User: The target is a polyketide synthase from Actinomycetes, possibly a single domain of it.

Target sequence: MPVVFLTAYYALRVLAQVQPGESVLVHAAAGGVGMAAVQLARLWGLEVFATASRGKWDTLHTMGCDNTHVADSRTLAFEETFWLTTEGRGVDVVLNSLAGEFTDASLRLLPRGGRFIEMGKTEFGTPRSLPRTILGWPTGLST

Starting nanobody, numbered sequentially: DVQLQASGGGSVQAGGSLRLSCVASQNFYYHIIRGWYRQVPGSQRERVALIFRDATNYAGSVEGRFTISRDNAKNSIYLQMNNLKPEDSAVYYCRAVRSVEYWGQGTQVTVSS

Predicted complex (target, then binder):
């Protein structure tokens, strides 16, 4: 099994403990680990939301993500787009490889009980589940 | 708790216009997504229009004819419905969502041919 699939498997199955019917946001989804995560998530019956640079959106479409589930990884517009696509449900899991204010926007998409998995900046980084207390997760009330 | 009051429904001939209003009882800071759904008897409620900040989302059947808007100072959202068709006849419900969803009581829209 290629390393990217092992990394994605660990993030989704072991850390996030995903269940069929849940939803996952995969940042930088056209990267090696990202594509593996999209494929595993779809295989396991998850609803998949993805970010990537616009030049890579055709790759995501080929993997089965439609336009309402894809957003530009270079802007914060994914927060608004995915809130609207989910009609207020948000997502259950975030696989995060972006930094700064993208982390905050991703956290705002997680409902109570959602999981935030830090993937690191490279395919060689080991995924980590970050607890709500460290992330400063709001209880569903935005400031 | 938040209570939502929907109003502005009524009867209109096809091609006409109506403007729906939904007022929340408390400040909207607790409500991330707001919008309108509609329902005819025997069917599930269907999405009509949603708003989050300044981003909007419309059902295909109403796009170009309906416009959702907000006035946060009045804790309100609106639905401007133009070029109404008999198929638009339904009870229209407003909705606000954060960790919990809240629904208005509904307002009837009836479009005669």
């Amino acid at each position: 099994m290629p390393v990217v699939f092992l990394t994605a498997y660990y993030a989704l199955r072991v850390l996030a403990q995903v269940q069929p019917g849940e939803s996952v946001l995969v940042h930088a989804a056209a990267g090696g680990v990202g594509m593996a995560a999209v494929q595993l998530a779809r295989l396991w019956g998850l609803e998949v939301f993805a970010t990537a640079s616009r030049g890579k959106w055709d790759t995501l479409h080929t993997m089965g993500c439609d336009n309402t589930h894809v957003a530009d990884s270079r802007t914060l517009a994914f927060e608004e787009t995915f809130w609207l696509t989910t009609e207020g449900r948000g997502v259950d899991v975030v696989l995060n490889s972006l930094a700064g204010e993208f982390t905050d926007a991703s956290l705002r998409l997680l409902p109570r009980g959602g999981r935030f998995i830090e993937m690191g900046k490279t395919e060689f980084g080991t995924p980590r589940s970050l607890p709500r207390t460290i992330l400063g997760w709001p209880t569903g009330l935005s400031t | 708790d938040v209570q939502l009051q929907a109003s502005g429904g009524g009867s209109v001939q096809a091609g006409g216009s109506l403007r729906l209003s939904c007022v929340a009882s408390q400040n909207f800071y607790y409500h991330i997504i707001r919008g309108w759904y509609r329902q005819v008897p025997g069917s599930q409620r269907e999405r009509v229009a949603l708003i989050f900040r300044d981003a909007t989302n419309y059902a295909g059947s109403v796009e170009g004819r309906f416009t959702i808007s907000r006035d946060n100072a009045k804790n309100s959202i609106y639905l401007q419905m133009n070029n109404l068709k008999p198929e638009d006849s339904a009870v229209y419900y407003c909705r606000a969502v954060r960790s919990v969803e809240y629904w208005g009581q509904g307002t009837q829209v009836t479009v005669s041919s």

All structures and binding outcomes here are computed predictions, not measurements.

The first step is Ala55→Gly/Thr56→Ile in the nanobody's CDR2. Ala55 rests against target Glu80, and Thr56 grazes target Leu84. Is predicted complex formation favoured or disfavoured?

Model: Strongly disfavoured, with no reliable pose. Glycine removes a contacting methyl group and may loosen the loop, while isoleucine adds bulk. Either could matter. The starting design remains the baseline.

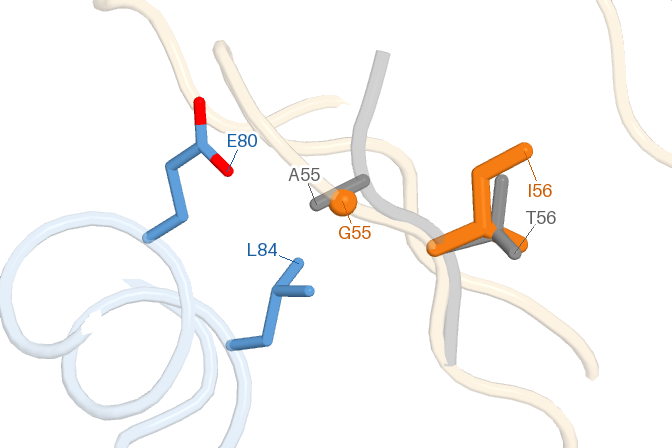
Ala55→Gly/Thr56→Ile laid onto the baseline pose near Glu80 and Leu84, with old side chains gray, new ones orange and target residues blue. The close-ups each come from a single predicted structure, whose polar contacts are dashed; the text goes by what most predictions agree on, which may be fewer bonds.

User: Next is Tyr29→His/Arg53→Asn. Tyr29 in CDR1 has no persistent contact. Arg53 in CDR2 forms salt bridges with target Glu79 and Glu80, near the target's positively charged Arg108. Which way does predicted affinity move?

Model: Sharply downward, and the pose becomes uncertain. Asparagine is short and neutral, so lost salt bridges are a plausible cause, though His29 may contribute.

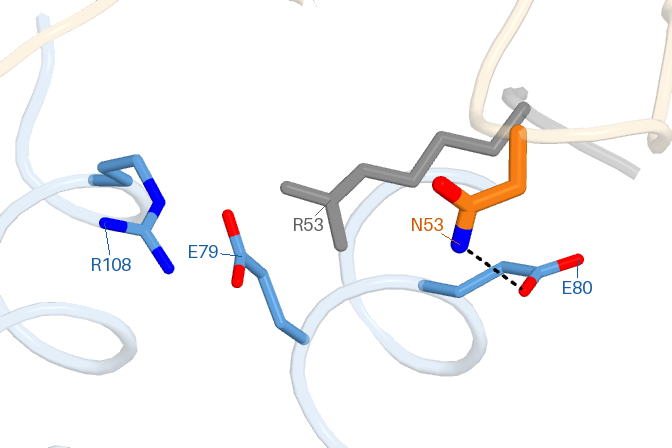
Arg53→Asn with target Glu79, Glu80 and Arg108.

User: Determine whether predicted binding rises after Ile33→Leu/Leu50→Asn. Ile33 in CDR1 lies against target Trp83, and Leu50 in CDR2 against target Glu87.

Model: No, it falls steeply, without a dependable pose. Leucine keeps position 33 hydrophobic but reshapes it, while asparagine makes position 50 polar. Either might disturb the fit.

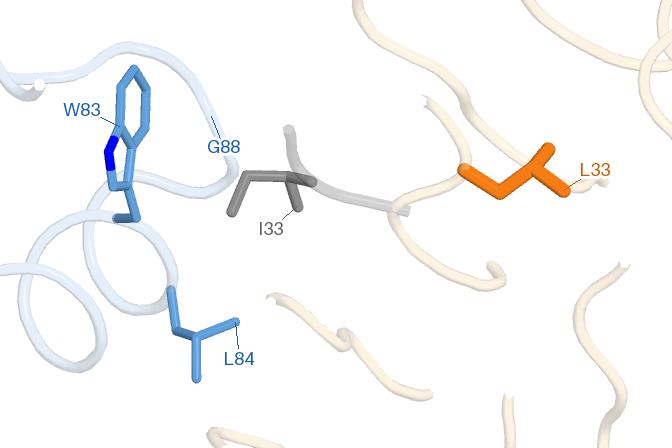
Ile33→Leu overlaid on the baseline pose near target Trp83, Leu84 and Gly88.

User: Comment on Tyr29→Leu/Phe52→Leu. Tyr29 is free of steady contacts, while Phe52 in CDR2 nestles against target Glu80, Trp83 and Leu84.

Model: It strongly disfavours predicted binding. Leu52 reaches the same residues and Leu29 still holds none, but the pose shifts. A flat ring may fill this helical surface better than a branched chain, although the contacts alone don't explain the drop.

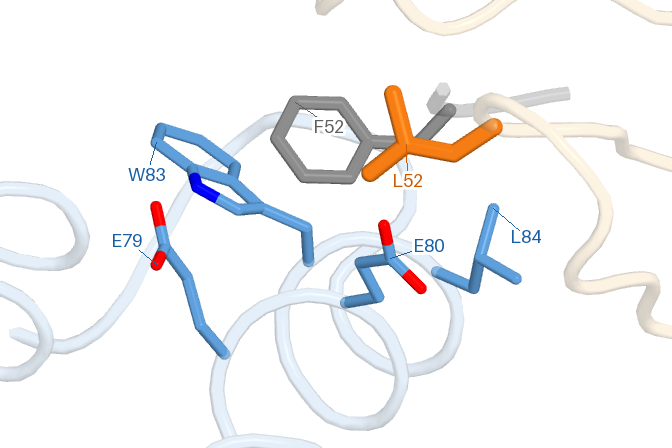
Phe52→Leu with target Glu79, Glu80, Trp83 and Leu84.

User: Is predicted binding better after Tyr30→Gln/Arg98→Leu? Tyr30 in CDR1 makes no lasting contact, and Arg98 in CDR3 brushes target Leu141.

Model: No, it's far worse, and no convincing pose emerges. Leucine looks a natural partner for target Leu141, and such sparse original contacts don't account for the loss.

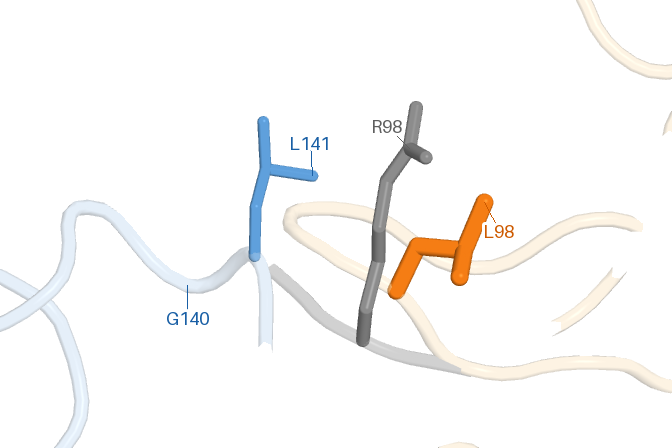
Arg98→Leu overlaid on the baseline pose near target Gly140 and Leu141.

User: Tyr30→Leu/Arg98→Ile changes the same positions, one unengaged and one skimming target Leu141. Is complex formation predicted to be favoured?

Model: It is heavily disfavoured, again with an uncertain pose. Both steps replace Arg98 with a hydrophobe, so its charge or reach may matter, but both also remove Tyr30.

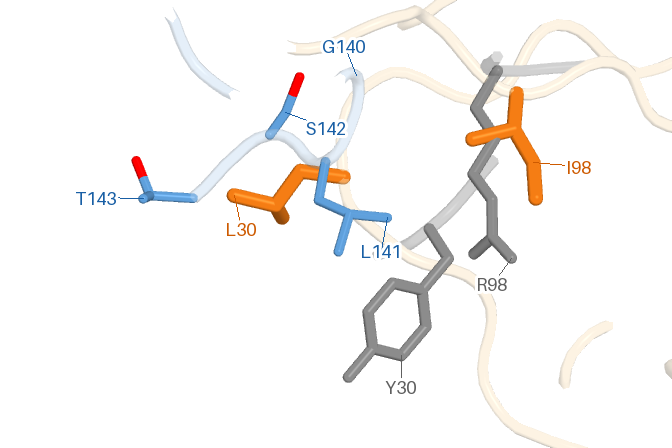
Tyr30→Leu/Arg98→Ile overlaid on the baseline pose near target Gly140, Leu141, Ser142 and Thr143.

User: Where does predicted affinity go with Ile33→Asp/Phe52→Trp? Both original residues touch target Trp83, and Phe52 also meets target Glu80 and Leu84.

Model: Far downward, with no trustworthy placement. Aspartate brings a charge to a hydrophobic contact on an already acidic helix, and tryptophan may be too large for position 52.

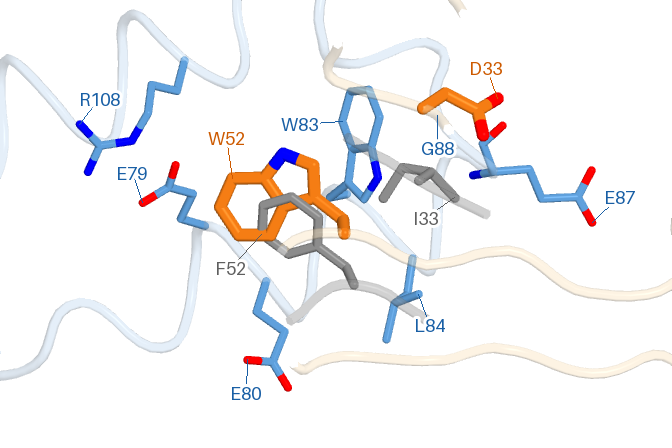
Ile33→Asp/Phe52→Trp with target Glu80, Trp83, Leu84 and Glu87.

User: Determine whether modelled binding rises with Tyr30→Phe/Ala55→Arg. Tyr30 has no regular partner, and Ala55 sits against target Glu80.

Model: No, it drops a long way, and the pose is unresolved. Arginine could in principle pair with target Glu80, but there may be too little room where alanine sits. Phe30's share is unknown.

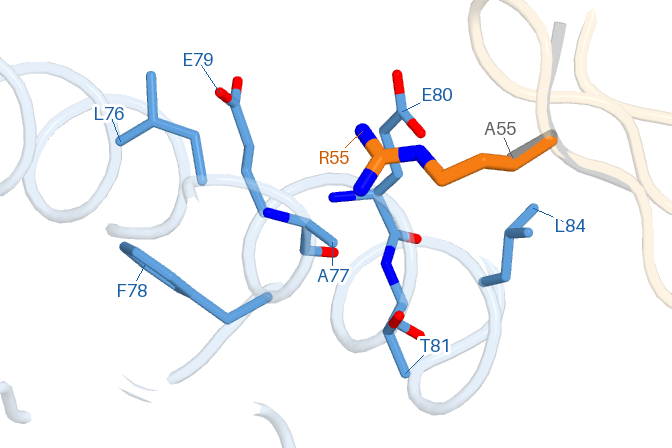
Ala55→Arg overlaid on the baseline pose near target Glu79, Glu80, Thr81 and Leu84.

User: Comment on Arg53→Lys/Asn57→Trp. Arg53 bridges target Glu79 and Glu80, and Asn57 in CDR2 leans on target Leu84.

Model: It greatly disfavours predicted binding, leaving no reliable pose. Lysine keeps the charge but lacks arginine's broad guanidinium group, which suits neighbouring carboxylates. Bulky Trp57 could equally be responsible.

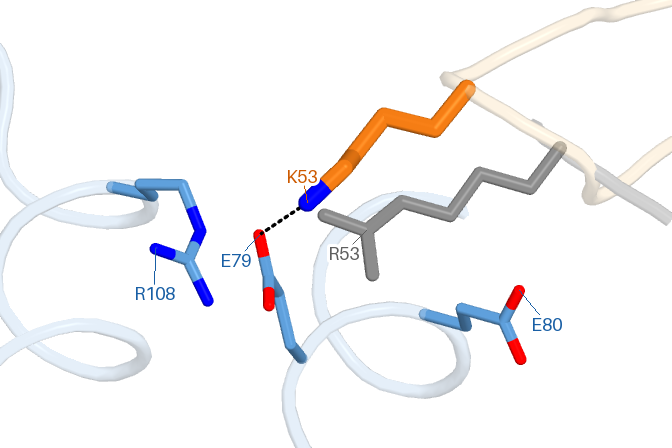
Arg53→Lys with target Glu79, Glu80 and Arg108.

User: Is modelled binding better after Phe52→Arg/Ser99→Leu? Phe52 covers target Glu80, Trp83 and Leu84, while Ser99 in CDR3 just reaches target Gly140.

Model: No, much worse, with no settled pose. Despite the nearby acids, arginine is probably a poor replacement for a ring against target Trp83 and Leu84. Leu99's effect can't be separated out.

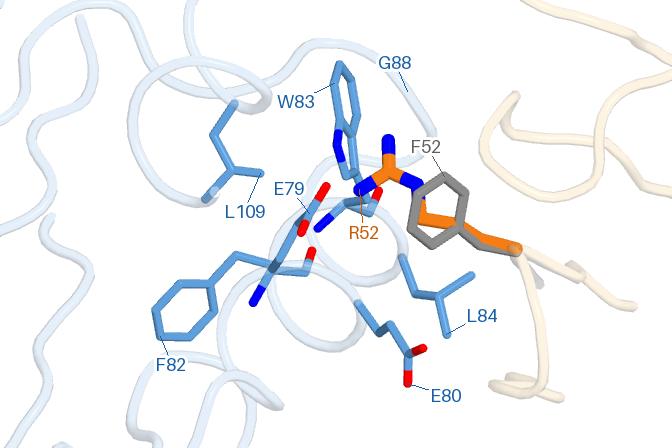
Phe52→Arg overlaid on the baseline pose near target Glu79, Glu80, Trp83 and Leu84.

User: Arg53→Asn/Ala55→Lys replaces the partner of target Glu79 and Glu80, along with the small residue against target Glu80. Is predicted complex formation favoured or disfavoured?

Model: Strongly disfavoured, and the placement is doubtful. A positive charge at 55 apparently doesn't make up for losing the one at 53, and lysine may itself crowd the helix.

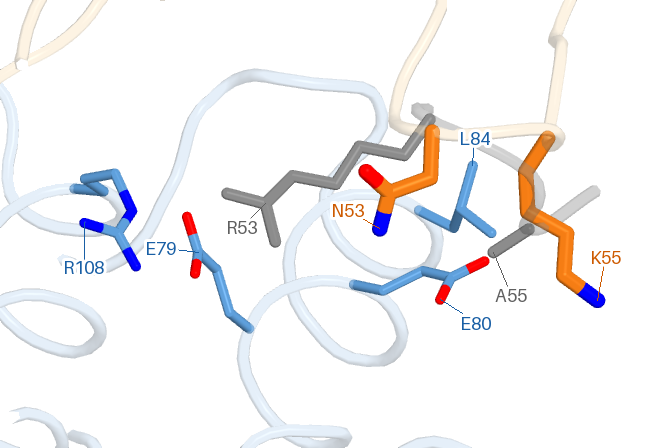
Arg53→Asn/Ala55→Lys with target Glu79, Glu80, Leu84 and Arg108.

User: Which way does expected affinity move with Arg53→Ile/Arg95→Ser? Arg53 pairs with target Glu79 and Glu80, and Arg95 in CDR3 hydrogen-bonds to the backbone of target Glu87.

Model: Steeply downward, without a credible pose. Isoleucine cannot form salt bridges, and serine is probably too short to reach that backbone, so polar anchors may be lost at both ends of the patch.

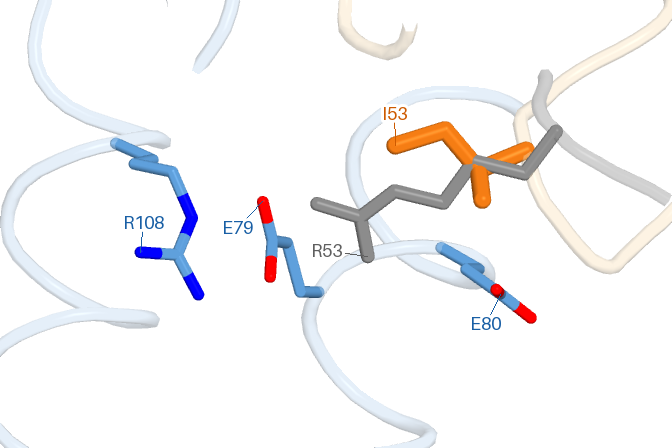
Arg53→Ile overlaid on the baseline pose near target Glu79, Glu80 and Arg108.

User: Determine whether predicted binding rises after Ile51→Leu/Arg53→Tyr. Ile51 in CDR2 only grazes target Leu84, while Arg53 holds target Glu79 and Glu80.

Model: No, it falls sharply, and no firm pose remains. Tyrosine can donate a hydrogen bond but offers no positive charge. Every replacement of Arg53 has fared badly, which suggests it matters, although each came with another substitution.

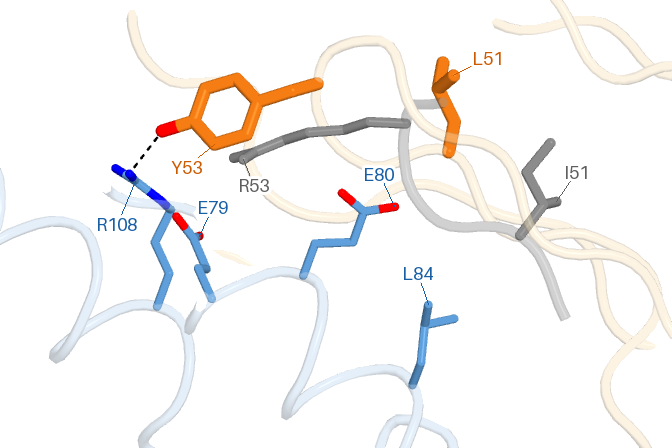
Ile51→Leu/Arg53→Tyr with target Glu79, Glu80, Leu84 and Arg108.

User: Comment on Tyr30→Leu/Phe52→His. Tyr30 lacks a stable contact, and Phe52 lies across target Glu80, Trp83 and Leu84.

Model: It strongly disfavours modelled binding, and the pose is undetermined. Histidine keeps a ring, but a smaller, more polar one. Together with the leucine, tryptophan and arginine variants, this hints that position 52 needs phenylalanine's shape and hydrophobicity.

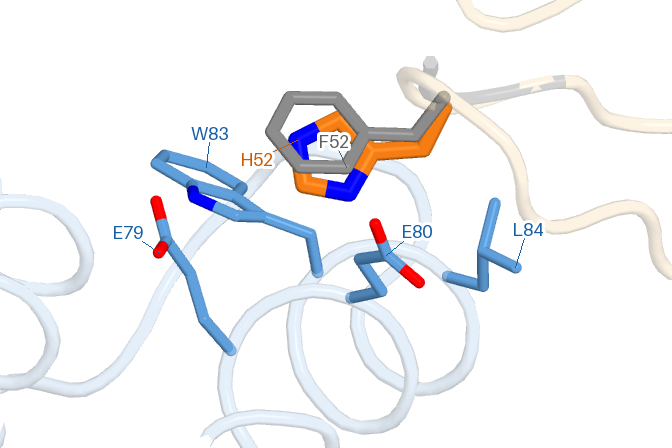
Phe52→His overlaid on the baseline pose near target Glu79, Glu80, Trp83 and Leu84.

User: Is predicted binding better after Ile33→Phe/Ser99→Glu? Ile33 touches target Trp83, and Ser99 skims target Gly140.

Model: Better, yes, and this becomes the baseline. Phe33 meets target Trp83, Leu84, Glu87 and Gly88, while the nanobody's Phe52 gains contact with target Glu79. Glu99 lightly touches target Arg112. Broader hydrophobic coverage or attraction between those opposite charges could help, but neither substitution is isolated.

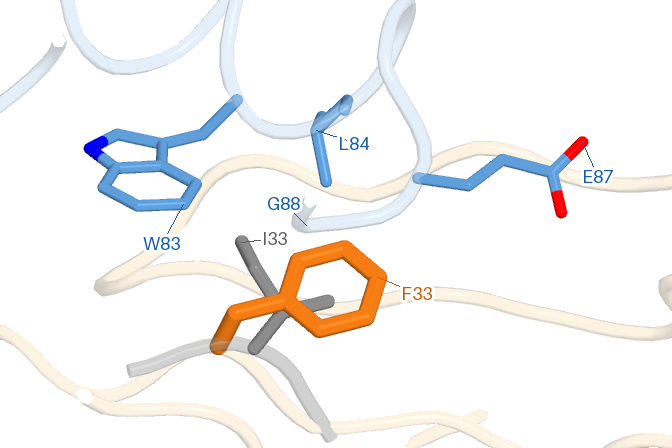
Ile33→Phe with target Trp83, Leu84, Glu87 and Gly88.

User: On that baseline comes His31→Phe/Leu50→Tyr. His31 in CDR1 brushes target Arg108, and Leu50 rests on target Glu87. Is predicted complex formation favoured?

Model: It is heavily disfavoured, with no dependable pose. Tyrosine may crowd the helix at position 50, where polar asparagine also accompanied a loss. Phe31 could contribute too. The baseline keeps His31 and Leu50.

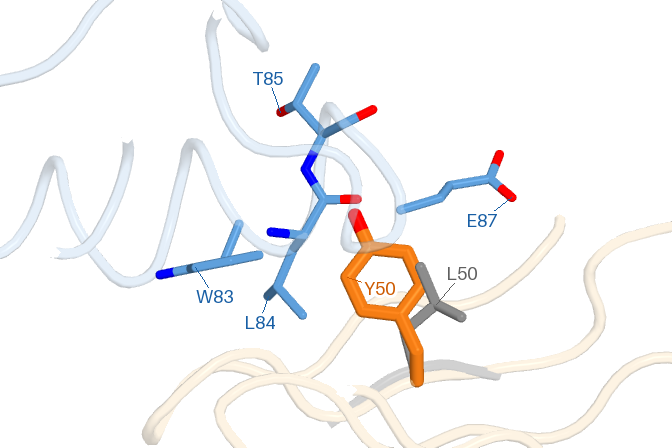
Leu50→Tyr overlaid on the baseline pose near target Trp83, Leu84, Thr85 and Glu87.

User: Where does predicted affinity go with Tyr30→Asp/Phe33→Val? Tyr30 has no steady partner, while Phe33 spans target Trp83, Leu84, Glu87 and Gly88.

Model: Upward, making this the baseline. Val33 touches only target Trp83 and Gly88, Asp30 has no lasting contact, and the nanobody's Phe52 loses target Glu79. The contacts don't explain the gain, though it shows that a large ring at 33 isn't required. Valine may fit more easily, or Asp30 may affect the loop's shape.

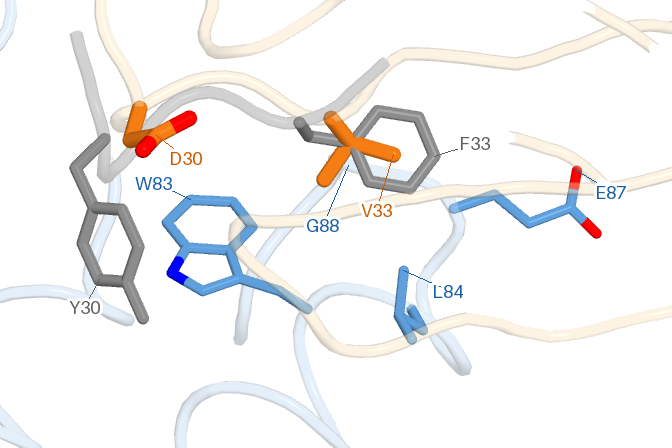
Tyr30→Asp/Phe33→Val with target Trp83, Leu84, Glu87 and Gly88.

User: Determine whether modelled binding rises after Tyr29→Gln/Asn57→Val. Tyr29 holds no regular contact, and Asn57 lies against target Leu84.

Model: No, it stays about flat, so the baseline is unchanged. Val57 still meets target Leu84, and Gln29 remains unengaged. Position 57 seems to accept a modestly sized side chain, polar or not.

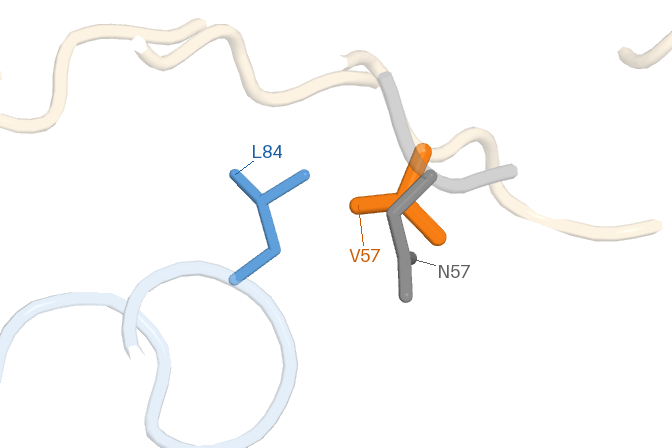
Asn57→Val with target Leu84.

User: Which design is best overall, and what does this target want from a binder?

Model: The best carries Tyr30→Asp/Ile33→Val/Ser99→Glu. It has a confident modelled interface and is predicted to bind far better than the start.

Final sequence: DVQLQASGGGSVQAGGSLRLSCVASQNFYDHIVRGWYRQVPGSQRERVALIFRDATNYAGSVEGRFTISRDNAKNSIYLQMNNLKPEDSAVYYCRAVREVEYWGQGTQVTVSS

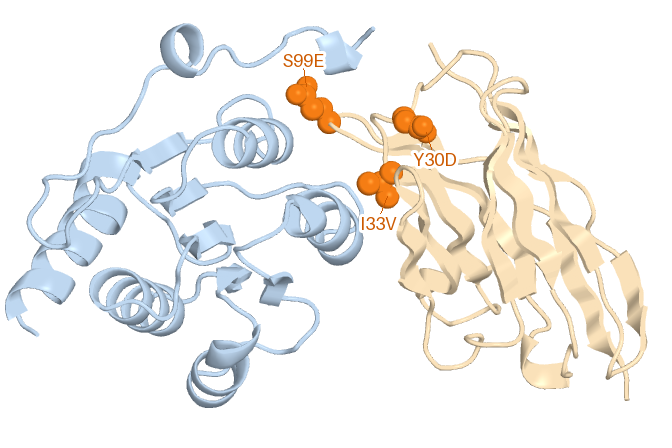
The final complex, with the target pale blue, the nanobody pale orange and side chains that differ from the start as orange spheres.

The predictions favour a hydrophobic centre flanked by polar anchors, set against the target helix bearing Glu79, Glu80, Trp83 and Leu84 and the following loop at Glu87 and Gly88. Because substitutions came in pairs, preferences at single positions are inferences.

At the centre, they favour nanobody Phe52 against target Trp83 and Leu84, Leu50 against target Leu84 and Glu87, and a hydrophobe at 33 against target Trp83. Valine and phenylalanine both appear there in improved designs, though leucine's pairing fared badly.

On one flank, nanobody Arg53 pairs with target Glu79 and Glu80, beside a small Ala55. On the other, framework Tyr37 hydrogen-bonds to target Glu87, Arg95 to its backbone, and framework Arg47 lies against it. Nanobody His31 and Arg98 contact target Leu141 in the final model. Asp30 and Glu99 accompany the gains without a clear role, while positions 29 and 57 allow some variation.

The predictions argue against replacing the nanobody's Phe52 or Arg53, putting charge into the hydrophobic centre, introducing large side chains at 50, 55 or 57, and trading Arg98 for a hydrophobe.